Editing a nanobody against a Streptomyces ligase-family protein

The surface this nanobody covers is made up of a helix, several strands and the loops beside them, including the tail of the chain. It belongs to a Streptomyces protein annotated as containing an ATP-dependent DNA ligase family profile domain, and the sequence used here may be just one domain of that protein. Nothing was measured: every structure and outcome below is a computed prediction.

Target sequence: MSHETPRSLEKDGFRAQLARYADGRVQLRSRKGTDMTPSFPGIRDAALGHLPDDTTFLDGELVVWEAGRLAFERLQQRLARRGASATAGAQTWPAHLVTGVRAGS

Starting nanobody (VHH), 116 residues: QVQLVESGGGLVQPGGRLRLSCAASGFPVFLNFMQWYRQSPGTERELVAAILGLGGNTDYGDSVKGRFTISRDNAKTTVYLEMNSLKPEDTATYYCSAYVRSRNYWGRGTQVTVSS

Structure prediction before any mutation:
């Protein structure tokens, strides 16, 4: 009996676009154009700290890594949070943008 | 195309050290999750270490915390696993893995054998 159940149909994350502008603004948008930036202060901070300070656009997948796996259920919980709740969620379940395209730098 | 090539495995005595390398191409290493897994015959593959995306946060399997260190060199597009205080239980094939465009990619593996 196989113990492996790889499912290409299971969701690991949300498609997202990150924009980092030369003036320091950061915007994280869903595939449908929804601004998700308020829910993901950790992504904003990582972009400001690690991307060049010229204009950069990244297409990728928004995910949460927990204990050796991508945890979509935690990611869904993060989307519902705003303000202080978003900050608390960022501490407990940090989210990451994982890109599949070549970097523009 | 995504390509991952591991090197640095070998035979080492208990308490010894090894450094594994994973040369990566076809994607931006510092923007993706890079991982080391290991597997012994008859067991399931287990996570050893991960270095996570843009921020470079790290995560480790419980059995290797404090002994192994994952790092990356974005200029050389290489991920490393420094293995210290090696034990016979660390004997396994070690695989480099990357999560790119919603898919996991794997190298061919490199054998680490810890034996007297």
């Amino acid at each position: 009996m196989s113990h492996e159940t790889p499912r290409s149909l299971e969701k690991d994350g949300f498609r997202a676009q990150l924009a980092r502008y030369a003036d320091g603004r950061v915007q994280l948008r869903s595939r449908k154009g929804t601004d998700m930036t308020p829910s993901f202060p950790g992504i904003r901070d990582a972009a400001l700290g690690h991307l060049p300070d010229d204009t950069t656009f990244l297409d990728g997948e928004l995910v949460v890594w927990e204990a050796g796996r991508l945890a979509f259920e935690r990611l869904q919980q993060r989307l519902a949070r705003r303000g202080a709740s978003a900050t608390a969620g960022a501490q407990t379940w940090p989210a990451h943008l994982v890109t599949g395209v070549r970097a523009g730098s | 195309q995504v390509q991952l090539v591991e090197s640095g495995g070998g035979l080492v005595q208990p308490g010894g050290r090894l450094r594994l390398s994973c040369a990566a191409s076809g994607f931006p290493v510092f923007l993706n999750f890079m991982q080391w897994y290991r597997q012994s015959p008859g067991t399931e593959r287990e996570l050893v270490a991960a270095i996570l995306g843009l921020g470079g946060n790290t995560d480790y399997g419980d059995s290797v915390k404090g002994r192994f260190t994952i790092s990356r060199d974005n200029a050389k597009t290489t991920v490393y696993l420094e293995m210290n205080s090696l034990k016979p239980e660390d004997t396994a094939t070690y695989y480099c893995s990357a999560y790119v465009r919603s898919r996991n990619y794997w190298g061919r593996g490199t054998q680490v054998t810890v034996s007297s």

Residues are numbered sequentially along each chain, without an antibody numbering scheme. At the start, the binder's CDR1 loop lies against target Leu58, Val98 and Thr99. CDR2 reaches the helix around target His50 and helps enclose target Trp65, while CDR3 hydrogen-bonds to target Asp12 and Glu61. All edits are to the binder, and each design is built on and compared with the baseline, the best design up to that point.

Design 1 carries p.Tyr99Trp in CDR3. It seems from the prediction that this variant binds less strongly than the baseline. Binder Tyr99 hydrogen-bonds to target Asp12 and Glu61 and packs against target Leu70 and Val98. Tryptophan is bulkier and has no hydroxyl, so it may fit this partly acidic site poorly, but the variant has no reliable modelled pose in which to check.

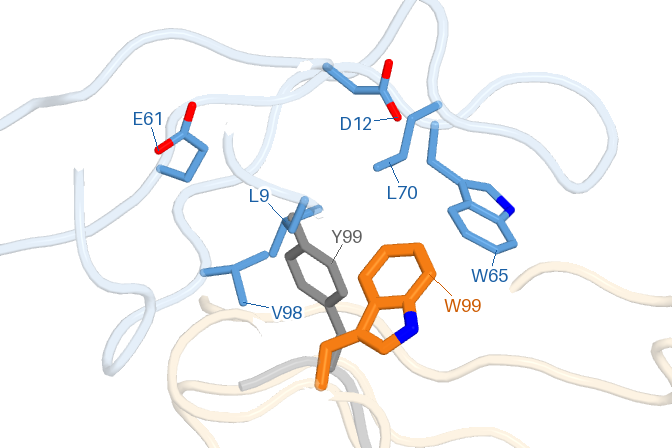
The p.Tyr99Trp edit near target Asp12, Glu61, Leu70 and Val98, with the old side chain in gray, the new one in orange and target residues in blue. Each close-up shows one of several predicted models, with close polar atoms joined by dashes; the text follows the consensus of the predictions, so the two can differ.

Design 2 carries p.Gly55Ala in CDR2. The computed binding call is a gain. Binder Gly55 only grazes target His50, and alanine grazes both His50 and Ala46, while binder Leu31 loses its packing on target Thr99 and binder Asp59 its packing on target Trp65. These contacts hardly explain the gain, although a methyl group may steady the loop beside the helix. This design becomes the baseline.

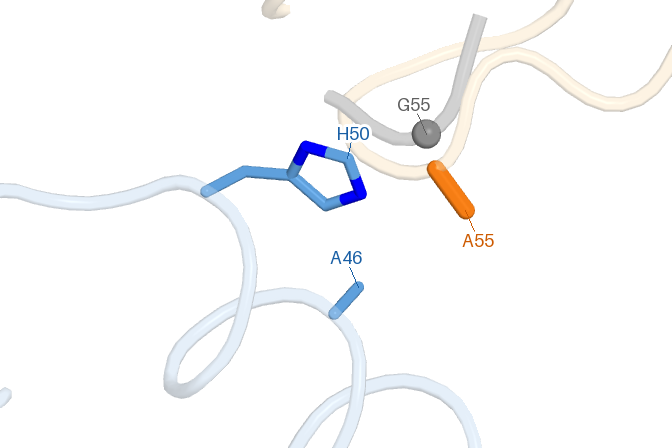
The p.Gly55Ala edit beside target Ala46 and His50.

Design 3 carries p.Asn32Arg + p.Ser102Gly, in CDR1 and CDR3. Its predicted binding far surpasses that of the baseline. Binder Asn32 makes only glancing contact with target Val98 and Thr99, whereas the long arginine side chain packs against Val98. Glycine gives up the hydrogen bond from binder Ser102 to target Glu61. The binder shifts, bringing its Phe30 onto target Arg102 and its Ala55 onto target His50, and drawing its Phe33 off target Val63 and His96. Added reach in one loop and flexibility in the other may permit a better fit, but their shares cannot be separated. Both edits enter the baseline.

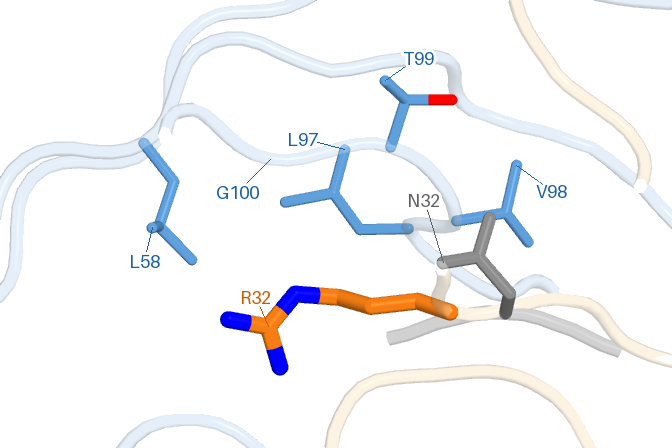
The p.Asn32Arg edit near target Leu58, Val98 and Thr99.

Design 4 carries p.Tyr99Phe. With this edit, the binder is expected to bind far less tightly. The ring still packs against target Leu70 and Val98, but the hydrogen bonds and packing with target Asp12 and Glu61 disappear. Since only a hydroxyl has been removed, that group probably anchors CDR3 to the acidic pair in the present pose.

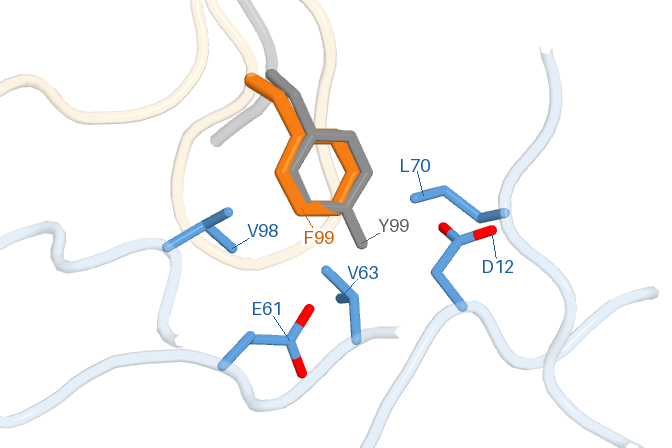
The p.Tyr99Phe edit among target Asp12, Glu61, Leu70 and Val98.

Design 5 carries p.Arg32Lys + p.Gly53Tyr + p.Ala55Arg. The modelled variant seems to bind far less strongly than the baseline, and its placement is uncertain. In the baseline, binder Arg32 rests on target Val98, binder Gly53 skims target His96 through Val98, and binder Ala55 sits against target His50. Two large side chains in place of small ones could crowd CDR2, though the lysine may also contribute.

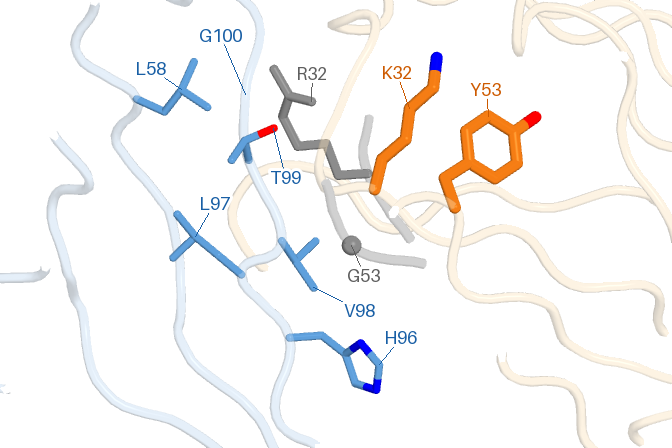
The p.Arg32Lys and p.Gly53Tyr edits beside target His96, Leu97, Val98 and Thr99.

Design 6 carries p.Phe30His in CDR1. The predicted effect on binding is essentially no change. Histidine keeps the backbone hydrogen bond to target Gly100 but loses the packing that binder Phe30 makes on target Arg102. That ring contact therefore appears dispensable here. The baseline keeps phenylalanine.

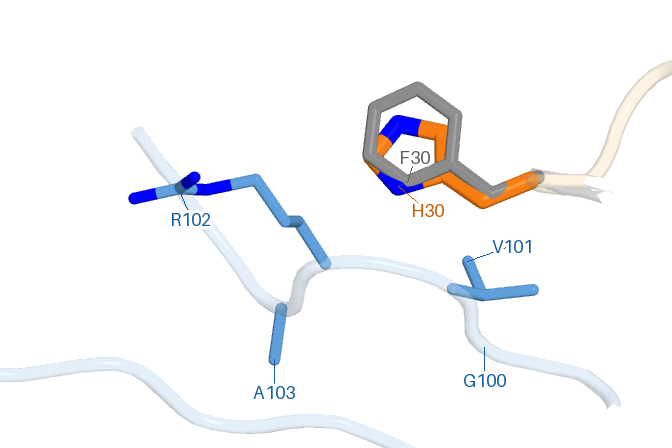
The p.Phe30His edit next to target Gly100 and Arg102.

Design 7 carries p.Ala50Phe + p.Gly53Glu + p.Tyr99Leu. Its computed binding trails far behind that of the baseline, and no dependable pose emerges. Binder Ala50 already touches target Trp65, leaving perhaps too little room for a ring. Glutamate adds bulk and charge where binder Gly53 skirts the target strand, and leucine cannot replace the hydrogen bonds of binder Tyr99 to target Asp12 and Glu61. Any of these could be responsible.

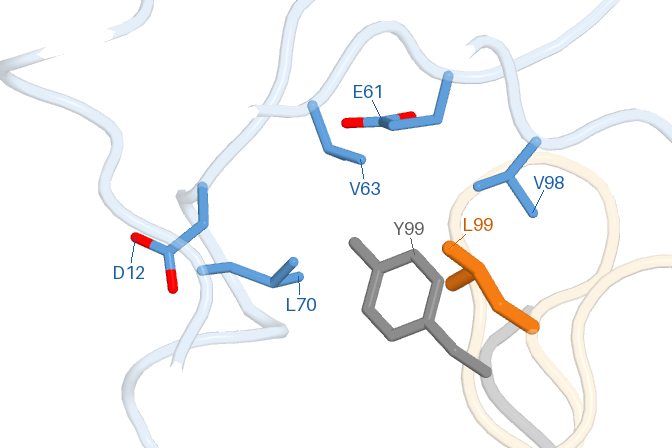
The p.Tyr99Leu edit near target Asp12, Glu61, Leu70 and Val98.

Design 8 carries p.Asn104Gln in CDR3. With this edit, binding is expected to be much weaker. The residue itself merely trades a faint contact with target His3 for one with target Glu4. Elsewhere, binder Tyr99 loses its hydrogen bond to target Glu61 and its packing on Glu61 and Val98. The cost may thus come indirectly, through a disturbed tyrosine.

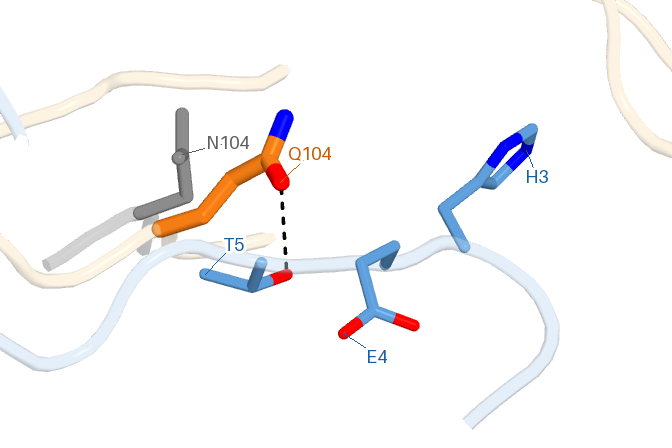
The p.Asn104Gln edit near target His3, Glu4 and Thr5.

Design 9 carries p.Ala55Thr. In the prediction, this variant appears to bind far less strongly than the baseline. Where alanine packs on target His50, threonine packs on target Ala46 and His96 and forms hydrogen bonds involving both histidines. Binder Leu54 also gains contact with target Leu97, while binder Phe30 leaves target Arg102. The contacts do not account for the loss, a reminder that a busier interface need not be a better one.

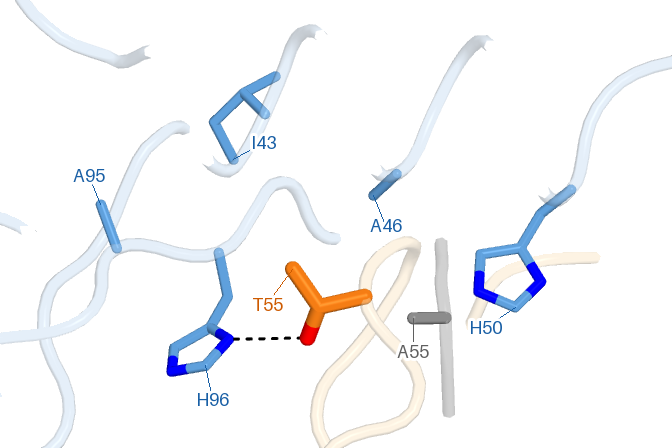
The p.Ala55Thr edit among target Ala46, His50 and His96.

Design 10 carries p.Phe30Leu + p.Ala50Ser. The modelled result is a large loss of binding. Binder Leu30 retains neither the backbone bond to target Gly100 nor the packing on target Arg102, and binder Ser50 only brushes target Trp65. The pose moves, and binder Tyr99 leaves target Glu61 and Val98 for target Leu9. A polar serine may suit the tryptophan surface less well than alanine does, but neither edit is tested alone.

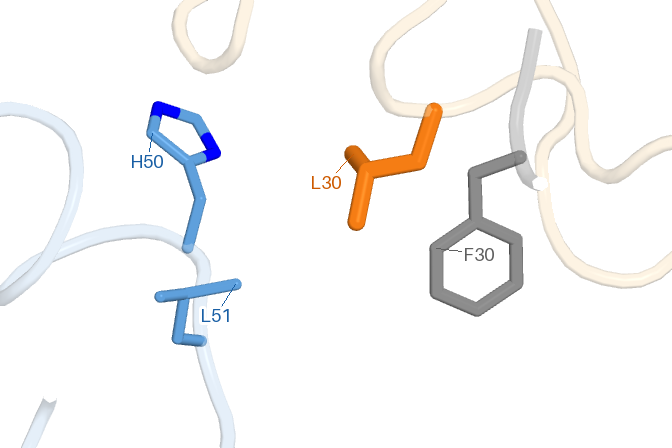
The p.Phe30Leu edit with target His50 and Leu51, the old binder being laid onto the new pose.

Design 11 carries p.Asp59Glu + p.Tyr99Phe. Predicted binding falls far short of the baseline, with no trustworthy pose. Binder Asp59, in CDR2, hydrogen-bonds to and packs against target Trp65, and the longer glutamate may misplace the carboxylate. Removing the hydroxyl of binder Tyr99 is already costly on this baseline, however, so the effect of glutamate remains unknown.

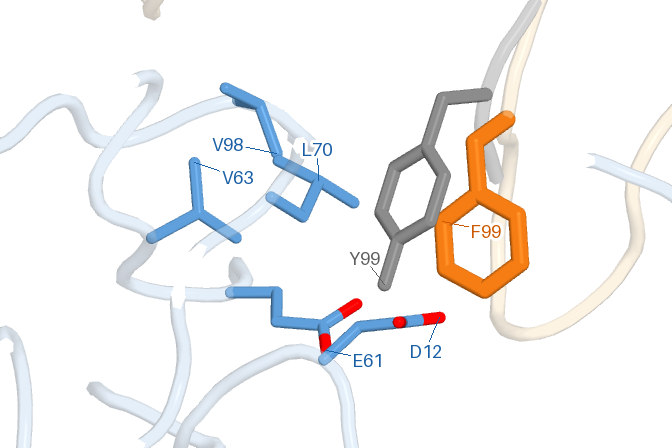
The p.Tyr99Phe edit near target Asp12, Glu61, Leu70 and Val98, with the variant laid onto the earlier design's pose.

Design 12 carries p.Arg32Gly + p.Asp59Glu. With this pair, the binder is expected to hold much less tightly. Glycine gives up nearly all the packing of binder Arg32 on target Val98, and binder Glu59 makes no lasting contact. As the binder shifts, its Leu31 gains target Leu58 and Thr99, but its framework Leu47 and its Ala50 come off target Trp65. Uncovering this large ring plausibly contributes, whichever edit causes it.

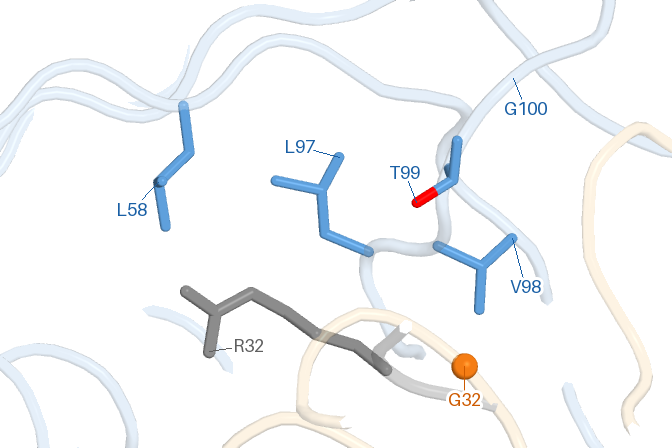
The p.Arg32Gly edit beside target Leu58, Val98 and Thr99.

Design 13 carries p.Phe33Leu + p.Tyr99Phe + p.Asn104Gln. It seems from the computation that this variant binds more strongly than the baseline. In CDR1, binder Leu33 keeps the packing on target Trp65 and Leu70 but releases target Val98. Binder Phe99 leaves the acidic pair and packs on target Val101, and binder Gln104 has no persistent contact. The pose shifts so that binder Phe30 moves from target Arg102 to Leu58, and binder Leu31 packs on target Leu58 and Val98.

Two of these edits are each strongly unfavorable alone. A reasonable inference is that the combination permits a more hydrophobic arrangement that no longer depends on the tyrosine hydroxyl. Leucine is never tested alone, so the credit belongs to the set, and all three edits enter the baseline.

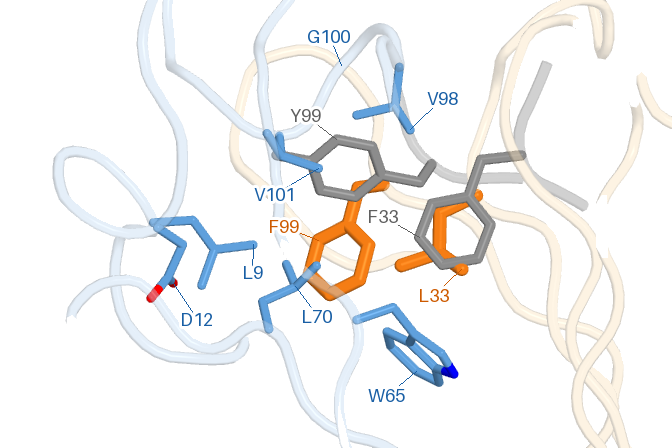
The p.Tyr99Phe and p.Phe33Leu edits among target Trp65, Leu70, Val98 and Val101.

Design 14 carries p.Leu33Asn. The computed call is a large loss, and the variant cannot be placed with confidence. Binder Leu33 lies against target Trp65 and Leu70. Asparagine is similar in size but polar, which suggests that this patch needs a hydrophobic partner such as leucine or the earlier phenylalanine.

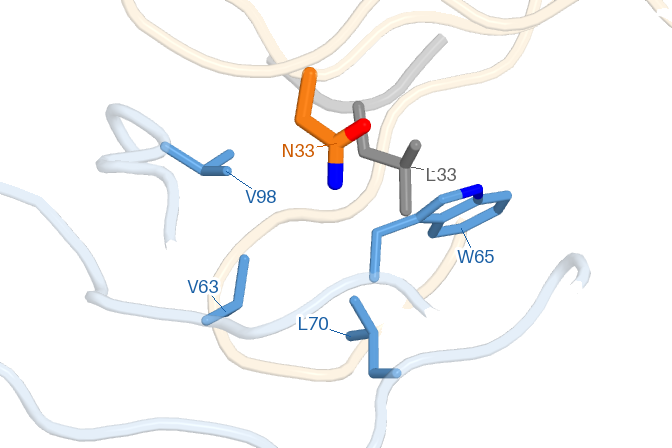
The p.Leu33Asn edit near target Val63, Trp65, Leu70 and Val98.

Design 15 carries p.Arg32Met. Its modelled binding lags far behind that of the baseline. In the current pose, binder Arg32 both hydrogen-bonds to and packs on target Thr99, whereas methionine only skims Thr99 and Gly100. Binder Phe30 and Leu31 also lose target Leu58, although binder Gln35 gains target Trp65. Length alone appears insufficient, and the polar tip of arginine may help hold CDR1 in place.

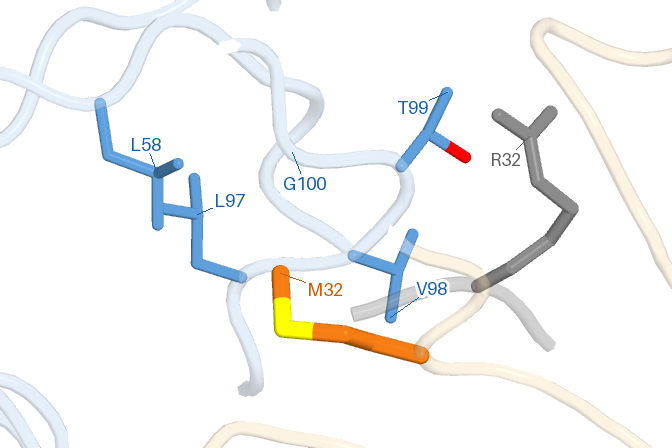
The p.Arg32Met edit beside target Leu58, Thr99 and Gly100.

Design 16 carries p.Asn57Tyr + p.Asp59Tyr, both in CDR2. With these edits, the binder is expected to bind about as tightly as before. Binder Tyr57 packs on target His96, as asparagine does. Binder Tyr59 gives up the hydrogen bond to target Trp65 but packs on Trp65, Ala67 and Gly68. The wider coverage may offset that bond and the lost packing of binder Leu31 on target Leu58 and binder Leu52 on target Trp65. Neither edit is carried forward.

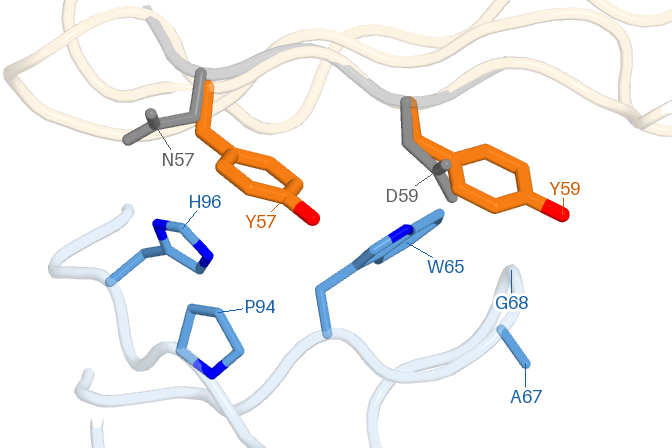
The p.Asp59Tyr and p.Asn57Tyr edits near target Trp65, Ala67, Gly68 and His96.

Design 17 carries p.Arg32Tyr + p.Leu52Thr + p.Leu54Val. The prediction suggests much weaker binding than the baseline and yields no convincing pose. In CDR2, binder Leu52 spans target Trp65, His96 and Val98, and binder Leu54 nestles against target Ala46, Ala47, His50 and Leu51. Shorter, branched side chains may underfill both sites, but the loss could also stem from replacing binder Arg32 at target Thr99.

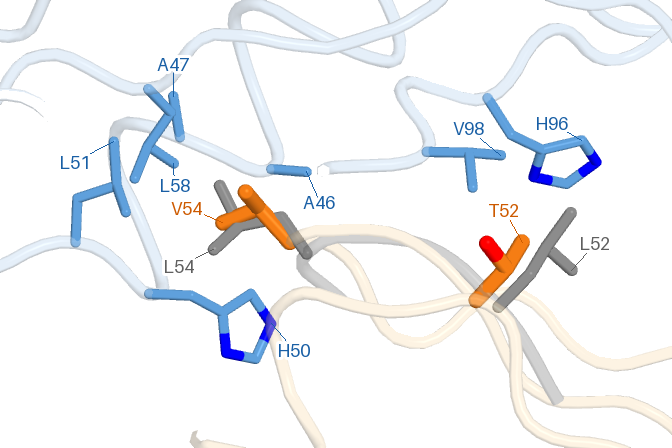
The p.Leu54Val and p.Leu52Thr edits near target Ala46, Ala47, His50, Leu51, His96 and Val98.

Design 18 carries p.Arg32Val + p.Leu33Thr + p.Leu54Trp. The binding call is a large predicted loss, again without a secure pose. Valine lacks the polar group that arginine offers target Thr99, threonine brings a hydroxyl to target Trp65 and Leu70, and tryptophan may be too large for the site beside the target helix. The three effects cannot be told apart.

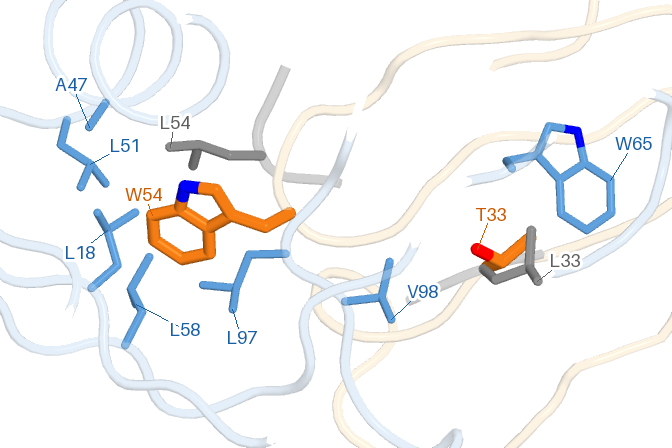
The p.Leu54Trp and p.Leu33Thr edits near target Ala47, Leu51, Trp65 and Val98, with the variant laid onto the earlier design's pose.

Design 19 carries p.Gln104Glu. Its predicted binding resembles that of the baseline. Neither side chain contacts the target consistently, which probably explains why the added charge matters little in this pose. The baseline keeps glutamine.

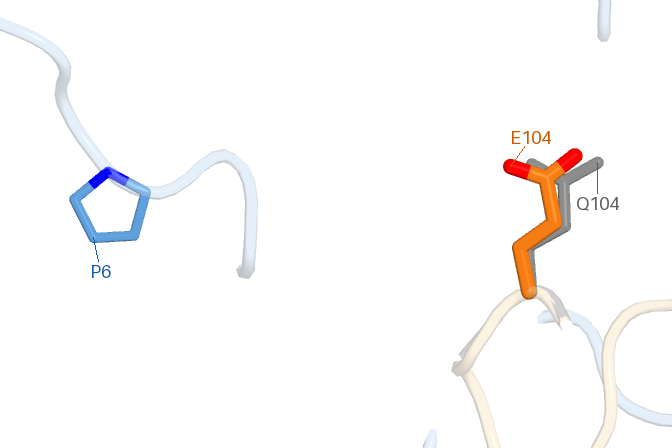
The p.Gln104Glu edit with target Pro6.

The best design overall is design 13, which differs from the start by p.Asn32Arg + p.Phe33Leu + p.Gly55Ala + p.Tyr99Phe + p.Ser102Gly + p.Asn104Gln. It is predicted to bind far more strongly than the starting nanobody, and its interface is modelled with confidence.

Final sequence: QVQLVESGGGLVQPGGRLRLSCAASGFPVFLRLMQWYRQSPGTERELVAAILGLAGNTDYGDSVKGRFTISRDNAKTTVYLEMNSLKPEDTATYYCSAFVRGRQYWGRGTQVTVSS

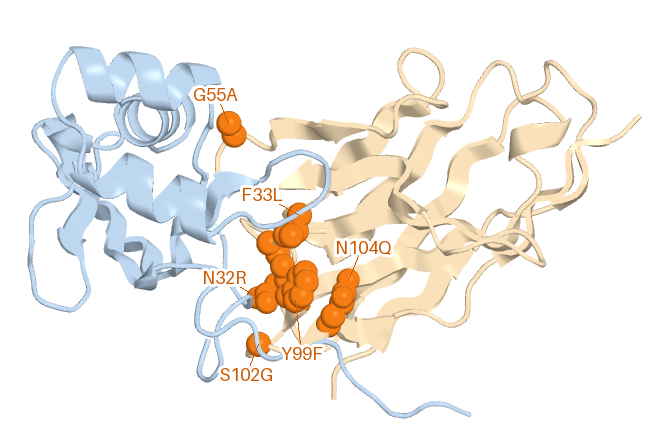
The whole final complex, with the target in pale blue, the binder in pale orange and the side chains that differ from the start as orange spheres.

Against this target, the predictions favor a mostly hydrophobic interface supported by well-placed hydrogen bonds. Target Trp65 is enclosed by binder Leu33, Leu47, Ala50, Leu52 and Asp59, with position 33 needing a nonpolar side chain. Binder Phe30 and Leu31 cover target Leu58, and arginine is preferred at binder position 32, beside target Thr99. At the target helix, the favored arrangement is binder Leu54 with a small Ala55, though the leucine is only ever varied alongside other edits.

In CDR3, the predictions favor tyrosine at binder position 99 while it faces target Asp12 and Glu61. Phenylalanine is favored only together with binder Leu33 and Gln104, when it packs on target Val101 and the backbone of binder Arg101 and Gly102 hydrogen-bonds to the target's tail. Binder positions 57 and 59 accept a pair of tyrosines, and position 104 accepts glutamate in the final pose. The predictions argue against polar residues at binder position 33, replacing Arg32, threonine at 55 and, less certainly, bulky residues at 50, 53 and 54. They also warn against assuming that an edit keeps its effect once the pose has shifted.